The target is a TFIIS-type domain-containing protein from Halorubraceae.

Target sequence: MSLSEYTGQTPPGFDTHTRIQRINPHQLWDRRGNTTESCINCQSEIRLSERHLIARLSQSPSGDRVTTRYLCDERCTHEWFEHNG

Starting nanobody, numbered sequentially: QVQLQESGGGLVQAGGSLRLSCAASGHTDFIDNTGWFRQAPGKEREFVGAIDLIIGITSYADSVKDRFTISRDNAKNTVYLEMNNLKPEDTAVYYCAAFEFTLGYGGDYIKVIYWGQGTQVTVSS

Co-folded model of the target and the binder:
Amino acid sequence: MSLSEYTGQTPPGFDTHTRIQRINPHQLWDRRGNTTESCINCQSEIRLSERHLIARLSQSPSGDRVTTRYLCDERCTHEWFEHNG
Amino acid sequence: QVQLQESGGGLVQAGGSLRLSCAASGHTDFIDNTGWFRQAPGKEREFVGAIDLIIGITSYADSVKDRFTISRDNAKNTVYLEMNNLKPEDTAVYYCAAFEFTLGYGGDYIKVIYWGQGTQVTVSS
Repeated sequence: MSLSEYTGQTPPGFDTHTRIQRINPHQLWDRRGNTTESCINCQSEIRLSERHLIARLSQSPSGDRVTTRYLCDERCTHEWFEHNG
Repeated sequence: QVQLQESGGGLVQAGGSLRLSCAASGHTDFIDNTGWFRQAPGKEREFVGAIDLIIGITSYADSVKDRFTISRDNAKNTVYLEMNNLKPEDTAVYYCAAFEFTLGYGGDYIKVIYWGQGTQVTVSS
């Protein structure tokens, strides 16, 4: 499944005003850093200097507020949305 | 199909300041990271600093920390490198670079890196 297929969906655990704006790969230029975030699906530590995925969420009824969540990979992304099962 | 154009290089006296610009044009979807690099004669290209447009952080090589500042103008698709208190060892060709991830034919994302042509900075003592 292409990551673009998630655009417009409400992710699990969020209200109906929250929509995926996009999900795409991400990586920092500075490979020396130890900047980390947690995967929203599996809670594993993600080192941002390594390839990962970023999900940008529109969080308001007006659609103006955008926040960021992190995912390890495409598998974690599919699992995140299947959680609604 | 993304083009990067540096400008603002030149000759400057030690202790002086210079601002480089990196303007992006073309199909610039998903350019999330812009980096600055430099290469002095006889040396390997080295990282200078970078700005990440999505998470809003900047980072710098230790040799330029506290002297160089990276900023951006989103309306102009332009990233700046402000260089202060310049030293002769800052003499180099400065390059801007950006990358994006694009969907390949097999459904896997691939990283595509775009480089500018470089601009010479010469710091005289």

All structures and outcomes here are predictions from a model, untested by experiment.

Q: Binder Asn33 in CDR1 hydrogen-bonds to target Gln27 and Trp29, while binder Phe101 in CDR3 lies against target Pro25, His26, Gln27 and Arg51. What does N33Q/F101H do?

A: The variant is more likely to bind, by the model, and becomes the running best. Gln33 hydrogen-bonds to the target backbone at Gln27 and Trp29 and adds contact with Leu28. His101 meets target Asn24 and bonds to Arg22 and the Pro25 backbone. Polar side chains may suit this exposed backbone, though neither edit is tested alone.

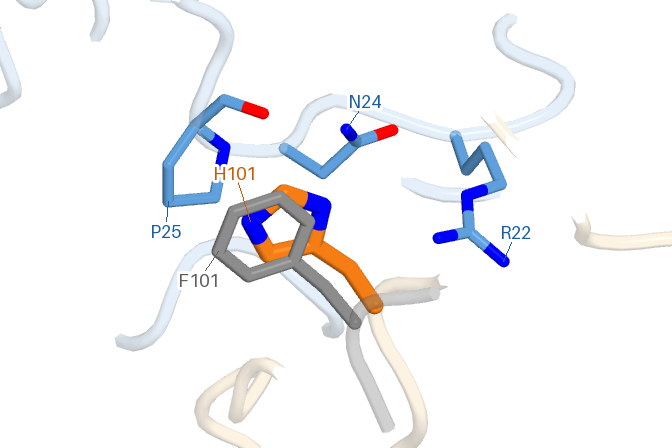
F101H with the old binder laid onto the new pose, showing the old side chain in gray, the new in orange, and target Arg22, Asn24 and Pro25 in blue. Here and below, any dashes link polar atoms that lie close in one sampled model; only those that persist from model to model count as bonds in the text.

Q: Binder Gln33 holds the target backbone at Gln27 and Trp29, and binder Gly107 hydrogen-bonds to target Ser4. How does Q33N/G107T fare?

A: Binding becomes far less likely, by the model. The pose shifts, Asn33 keeps only its bond to target Gln27, and Thr107 bonds to target Arg51 instead. Asparagine's shorter reach or the loss of glycine's flexibility could be responsible.

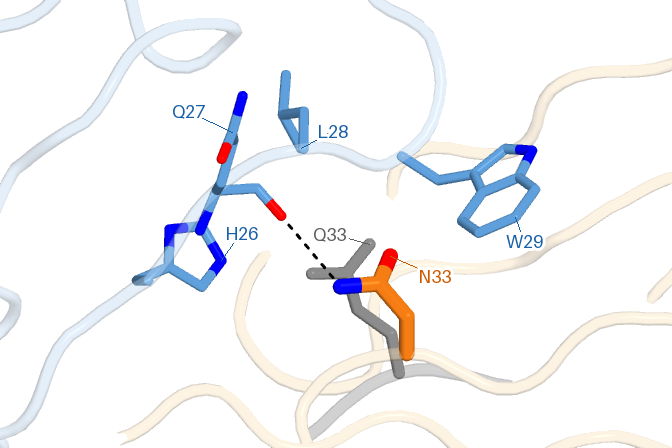
Q33N beside target Gln27, Leu28 and Trp29.

Q: In CDR2, binder Ile54 touches the target's own Ile54 and Arg56, and binder Ser59 touches target Asp30. What follows from I54Y/S59N?

A: The model finds this variant less likely to bind. Both new residues keep the same partners, so their contacts offer no clear explanation.

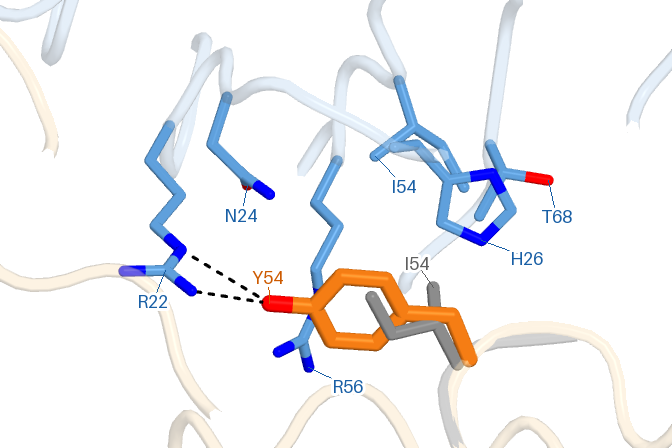
I54Y near target Ile54, Arg56 and Thr68.

Q: Binder His101 bonds to target Arg22 and Pro25, and binder Tyr109 spans target Leu3, Ser4 and Arg22 through Asn24. What about H101F/Y109L?

A: It is less likely to bind, by the model. Phe101 stays against target Asn24 and Pro25 without the hydrogen bonds, and Leu109 covers target Leu3, Asn24 and Pro25. Lost polar bonds and narrower coverage may both contribute.

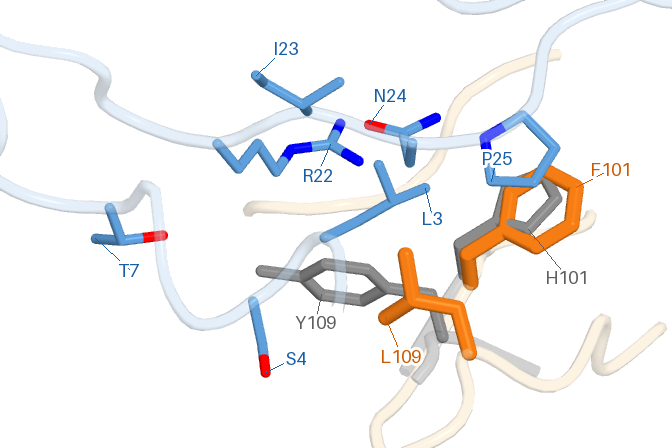
H101F/Y109L with target Leu3, Ser4, Arg22, Asn24 and Pro25.

Q: Binder Gly35 grazes target Trp29, and binder Tyr109 lies across target Leu3, Ser4 and Arg22 through Asn24. How does G35K/Y109I compare?

A: This variant is far less likely to bind, by the model, which cannot place it reliably. Lysine might crowd the space for target Trp29, but there are no dependable contacts to check.

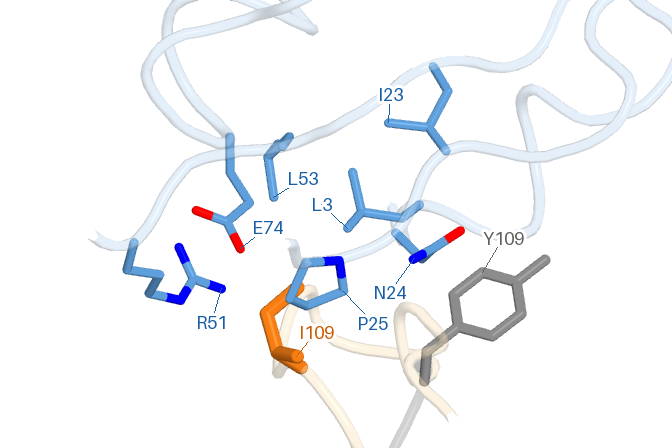
Y109I laid onto the earlier design's pose, near target Leu3, Asn24 and Pro25.

Q: Binder Ile54 rests on target Ile54 and Arg56, and binder Gly107 pairs with the backbone of target Ser4. What does I54V/G107L change?

A: By the model, binding is less likely. Val54 keeps its partners, but the pose moves and Leu107 meets target Glu74. Both replacements of Gly107 have come with a shift, suggesting that glycine helps shape CDR3.

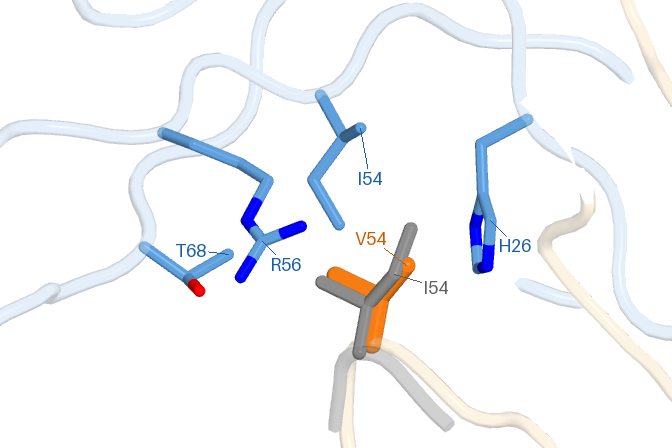
I54V beside target His26, Ile54 and Arg56.

Q: Binder Gln33 grips target Gln27 through Trp29, while binder Tyr109 covers the patch around target Leu3 and Asn24. What happens with Q33H/Y109K?

A: The model rates it far less likely to bind and finds no trustworthy pose. A rigid histidine ring may be unable to reproduce glutamine's hydrogen bonds, though the lysine could also matter.

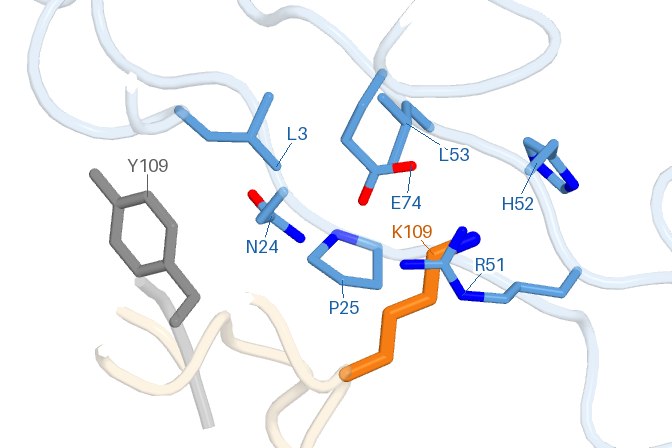
Y109K laid onto the earlier design's pose, near target Pro25, Arg51 and Glu74.

Q: In CDR3, binder Leu103 only brushes target Ser4, and binder Asp108 scarcely reaches target Ser2 and Leu3. What is the effect of L103W/D108S?

A: The variant is more likely to bind, by the model, and both edits join the running best. In a shifted pose, Trp103 settles against target Leu3, Asn24, Pro25, Leu53 and Glu74 and hydrogen-bonds to the Ile23 backbone. Ser108 has no lasting contact. Tryptophan's broad ring and NH donor plausibly suit this partly hydrophobic patch, although removing the aspartate's charge may help too.

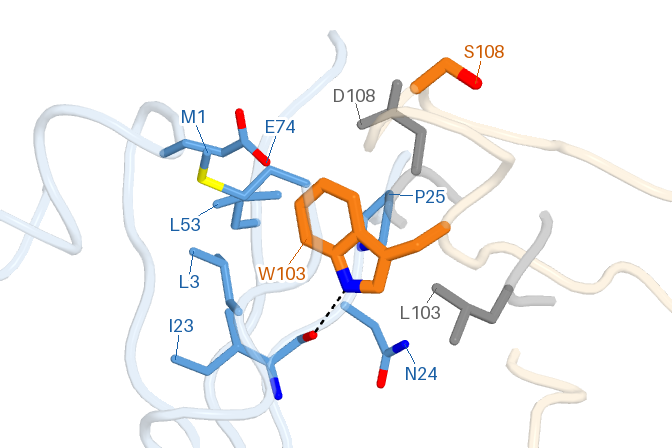
L103W/D108S with the old binder laid onto the new pose, among target Leu3, Ile23, Pro25 and Leu53.

Q: Binder Asp52 hydrogen-bonds to target His26 and touches Leu28, and binder Phe99 leans on target Trp29. How does D52H/F99M do?

A: It is far less likely to bind, by the model, and its placement is uncertain. Losing either the carboxylate beside target His26 or some packing around Trp29 could be the cause.

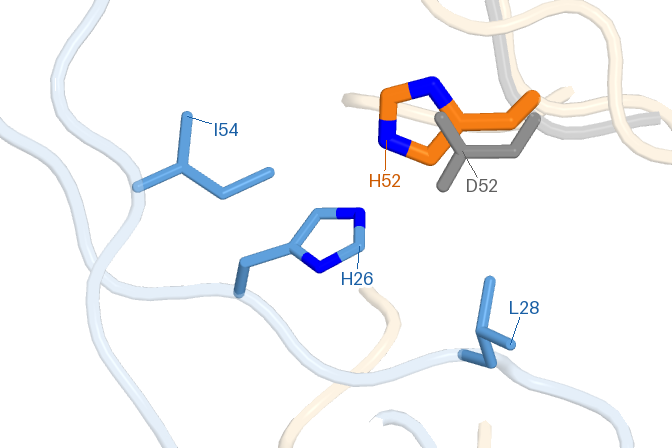
D52H laid onto the earlier design's pose, near target His26, Leu28 and Ile54.

Q: Binder Ile57 contacts target Thr35, and binder Phe99 contacts target Trp29. What comes of I57T/F99M?

A: Again the model makes binding far less likely and gives no reliable pose. The shared edit casts suspicion on flexible methionine at 99, but it is never tested alone.

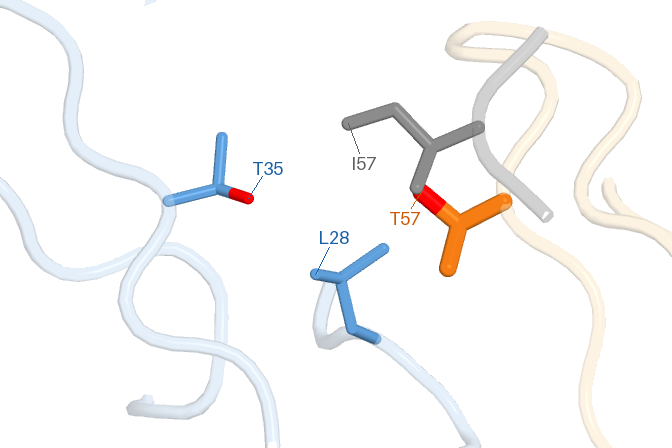
I57T beside target Leu28 and Thr35.

Q: Binder Tyr109 now sits on target Pro25 and Arg51, and binder Ile113 flanks target Trp29. Where does Y109L/I113Q lead?

A: The result is far less likely to bind, by the model. Leu109 keeps tyrosine's partners, but Gln113 makes no stable contact, and binder Trp103 loses its bond to target Ile23. A polar amide is probably a poor substitute for isoleucine beside the target's tryptophan.

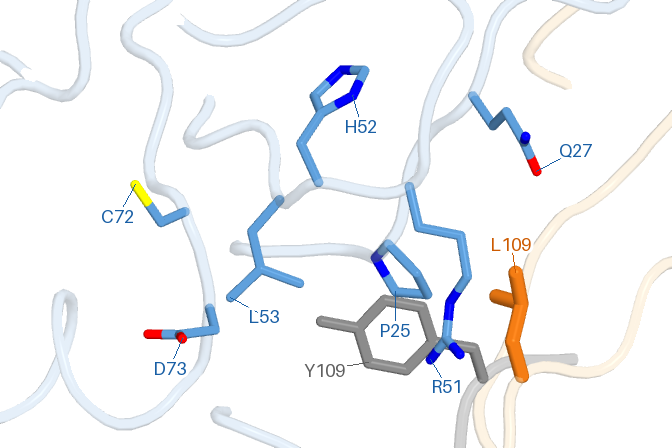
Y109L near target Pro25, Arg51 and Leu53.

Q: Binder Asp52 and Ser59 hydrogen-bond to target His26 and Asp30, respectively. What does D52L/S59Y bring?

A: By the model, the variant is far less likely to bind. Leu52 touches target His26 and Leu28 without a hydrogen bond. Tyr59 spreads over target Leu28 through Asp30 and bonds to the Trp29 backbone, which binder Gln33 releases. The extra packing apparently cannot make up for the disturbed polar network.

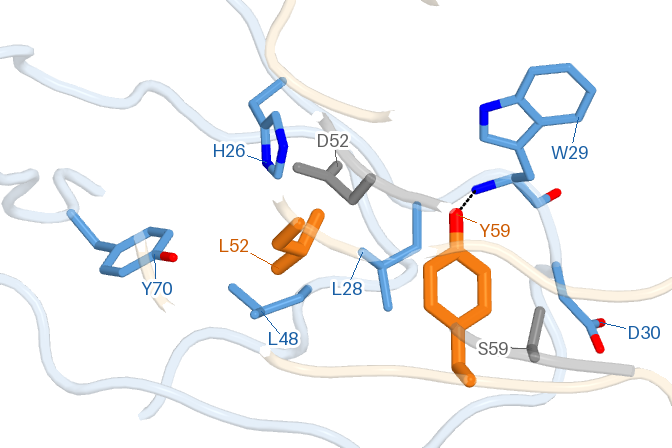
D52L/S59Y with target His26, Leu28, Trp29 and Asp30.

Q: Binder Phe99 borders target Trp29, and binder Tyr109 borders target Pro25 and Arg51. How does F99L/Y109R fare?

A: Binding is more likely, by the model, and this variant becomes the running best. Leu99 stays against target Trp29, which binder Gln33 and Ala97 now also touch. Arg109 keeps target Pro25 and forms a salt bridge with Glu74. Charge pairing and a closer fit around the tryptophan may each contribute.

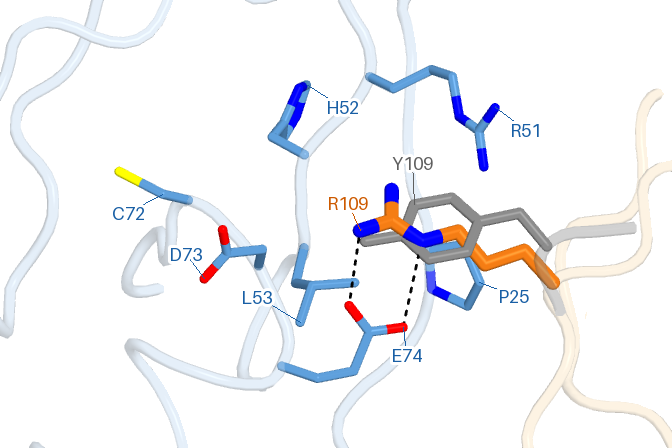
Y109R near target Pro25, Arg51 and Glu74.

Q: Binder Ile57 touches target Thr35, and binder Arg109 pairs with target Glu74. What about I57R/R109F?

A: The model judges it far less likely to bind. Arg57 still meets target Thr35, while Phe109 lies on target Pro25 and Arg51 with no salt bridge. That loss probably matters, as may the hydrogen bonds lost at target Asp30 and Arg32.

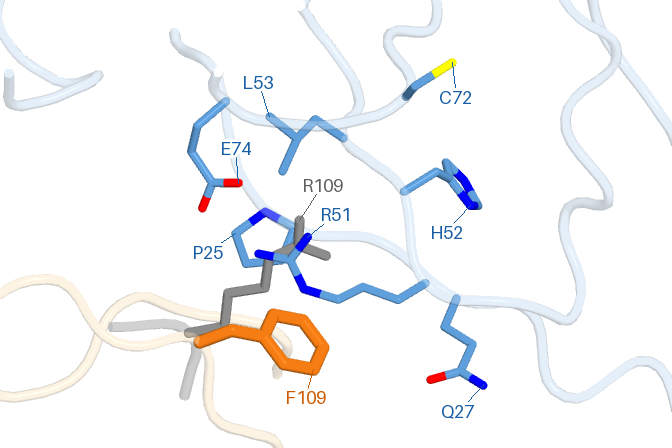
R109F beside target Pro25, Arg51 and Glu74.

Q: Binder Ile55 lightly skims target His26, Leu28, Leu48, Ile54, Thr68 and Tyr70, and binder Arg109 bridges to target Glu74. What does I55W/R109D do?

A: It leaves the binder far less likely to bind, by the model, with no dependable pose. Aspartate would be expected to repel target Glu74, and tryptophan may be too bulky at 55.

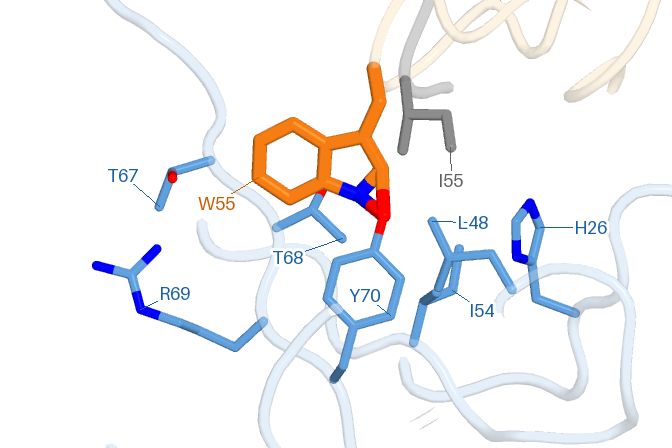
I55W among target His26, Leu48, Ile54 and Tyr70.

Q: Binder Ile54 lies against target Ile54 and Arg56, and binder Ile113 against target Trp29. What results from I54L/I113D?

A: This variant is far less likely to bind, by the model. The pose shifts, with Leu54 keeping its partners and Asp113 holding none. As with glutamine earlier, a polar residue at 113 seems to deprive target Trp29 of hydrophobic cover.

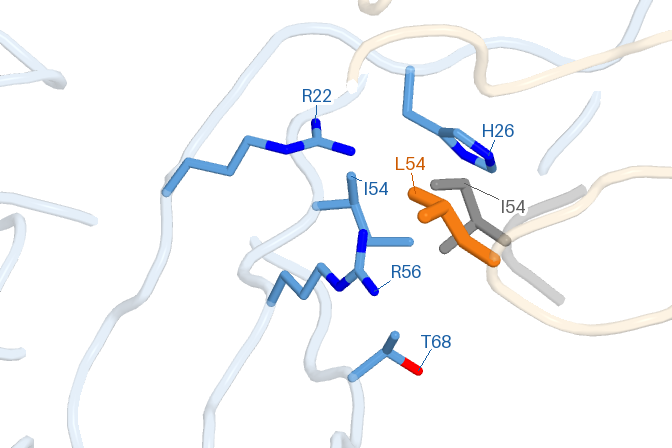
I54L near target Arg22, Ile54 and Arg56.

Q: Binder Asp32 rests on target His26, and binder Gly107 just reaches target Met1, Ser2 and Glu74. How does D32P/G107Y compare?

A: The model considers binding far less likely. Neither new residue maintains a contact, and binder Gln33 loses its packing with target Leu28 and Trp29. Proline may distort CDR1, while tyrosine may restrict CDR3.

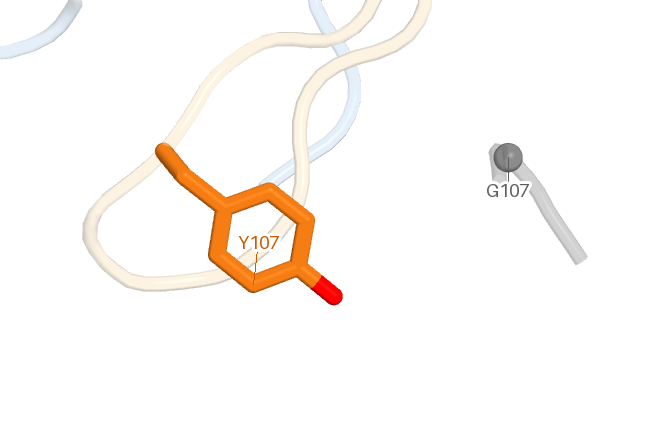
G107Y with the old binder laid onto the new pose and no target residue near enough to draw.

Q: Binder Phe30 contacts target Arg22, and binder Ala97 contacts target Trp29. What happens with F30I/A97Y?

A: It is far less likely to bind, by the model. Ile30 hardly reaches target Arg22, Tyr97 has no persistent contact, and binder Gln33 loses its bonds to the target backbone. A large ring at 97 may displace target Trp29, though the reduced contact at 30 could also count.

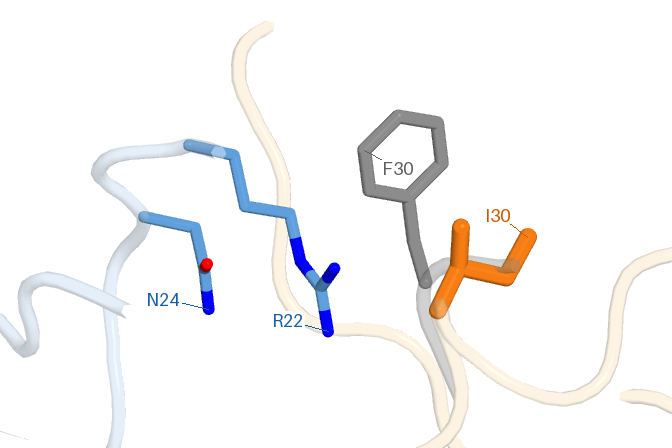
F30I beside target Arg22 and Asn24.

The best design overall carries N33Q/F99L/F101H/L103W/D108S/Y109R. By the model, it is far more likely to bind than the starting nanobody, and its interface is predicted with confidence.

Final sequence: QVQLQESGGGLVQAGGSLRLSCAASGHTDFIDQTGWFRQAPGKEREFVGAIDLIIGITSYADSVKDRFTISRDNAKNTVYLEMNNLKPEDTAVYYCAALEHTWGYGGSRIKVIYWGQGTQVTVSS

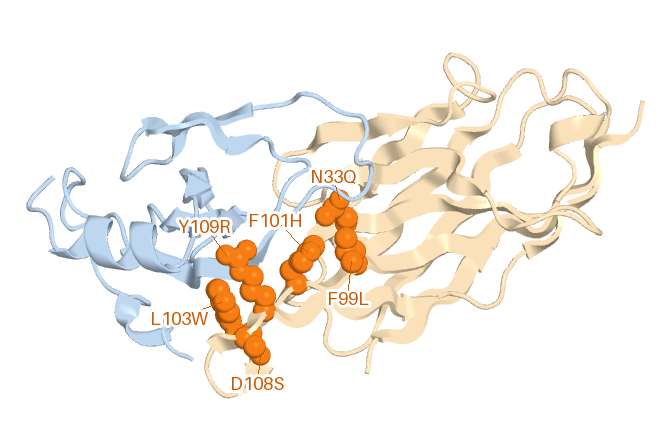
The final complex, with the target pale blue, the binder pale orange and the side chains that differ from the start as orange spheres.

The predictions favor a binder that surrounds target Trp29 with nonpolar side chains, here Phe37, Ala97, Leu99 and Ile113. Around that core they favor polar partners: binder Gln33 for the target backbone at Gln27 and Trp29, binder Asp52 for target His26, and binder Ser59 for target Asp30. In CDR3, they favor His101 against target Pro25 and His26, a large aromatic Trp103 on the patch formed by target Leu3, Pro25 and Leu53, and a positive Arg109 facing target Glu74.

Because the edits come in pairs, each single preference is an inference. With that caution, the predictions argue against bulk at binder positions 35, 55 and 97, polar residues at 113, negative charge at 109, proline at 32 and methionine at 99, and against replacing binder Gln33, Asp52 or Gly107.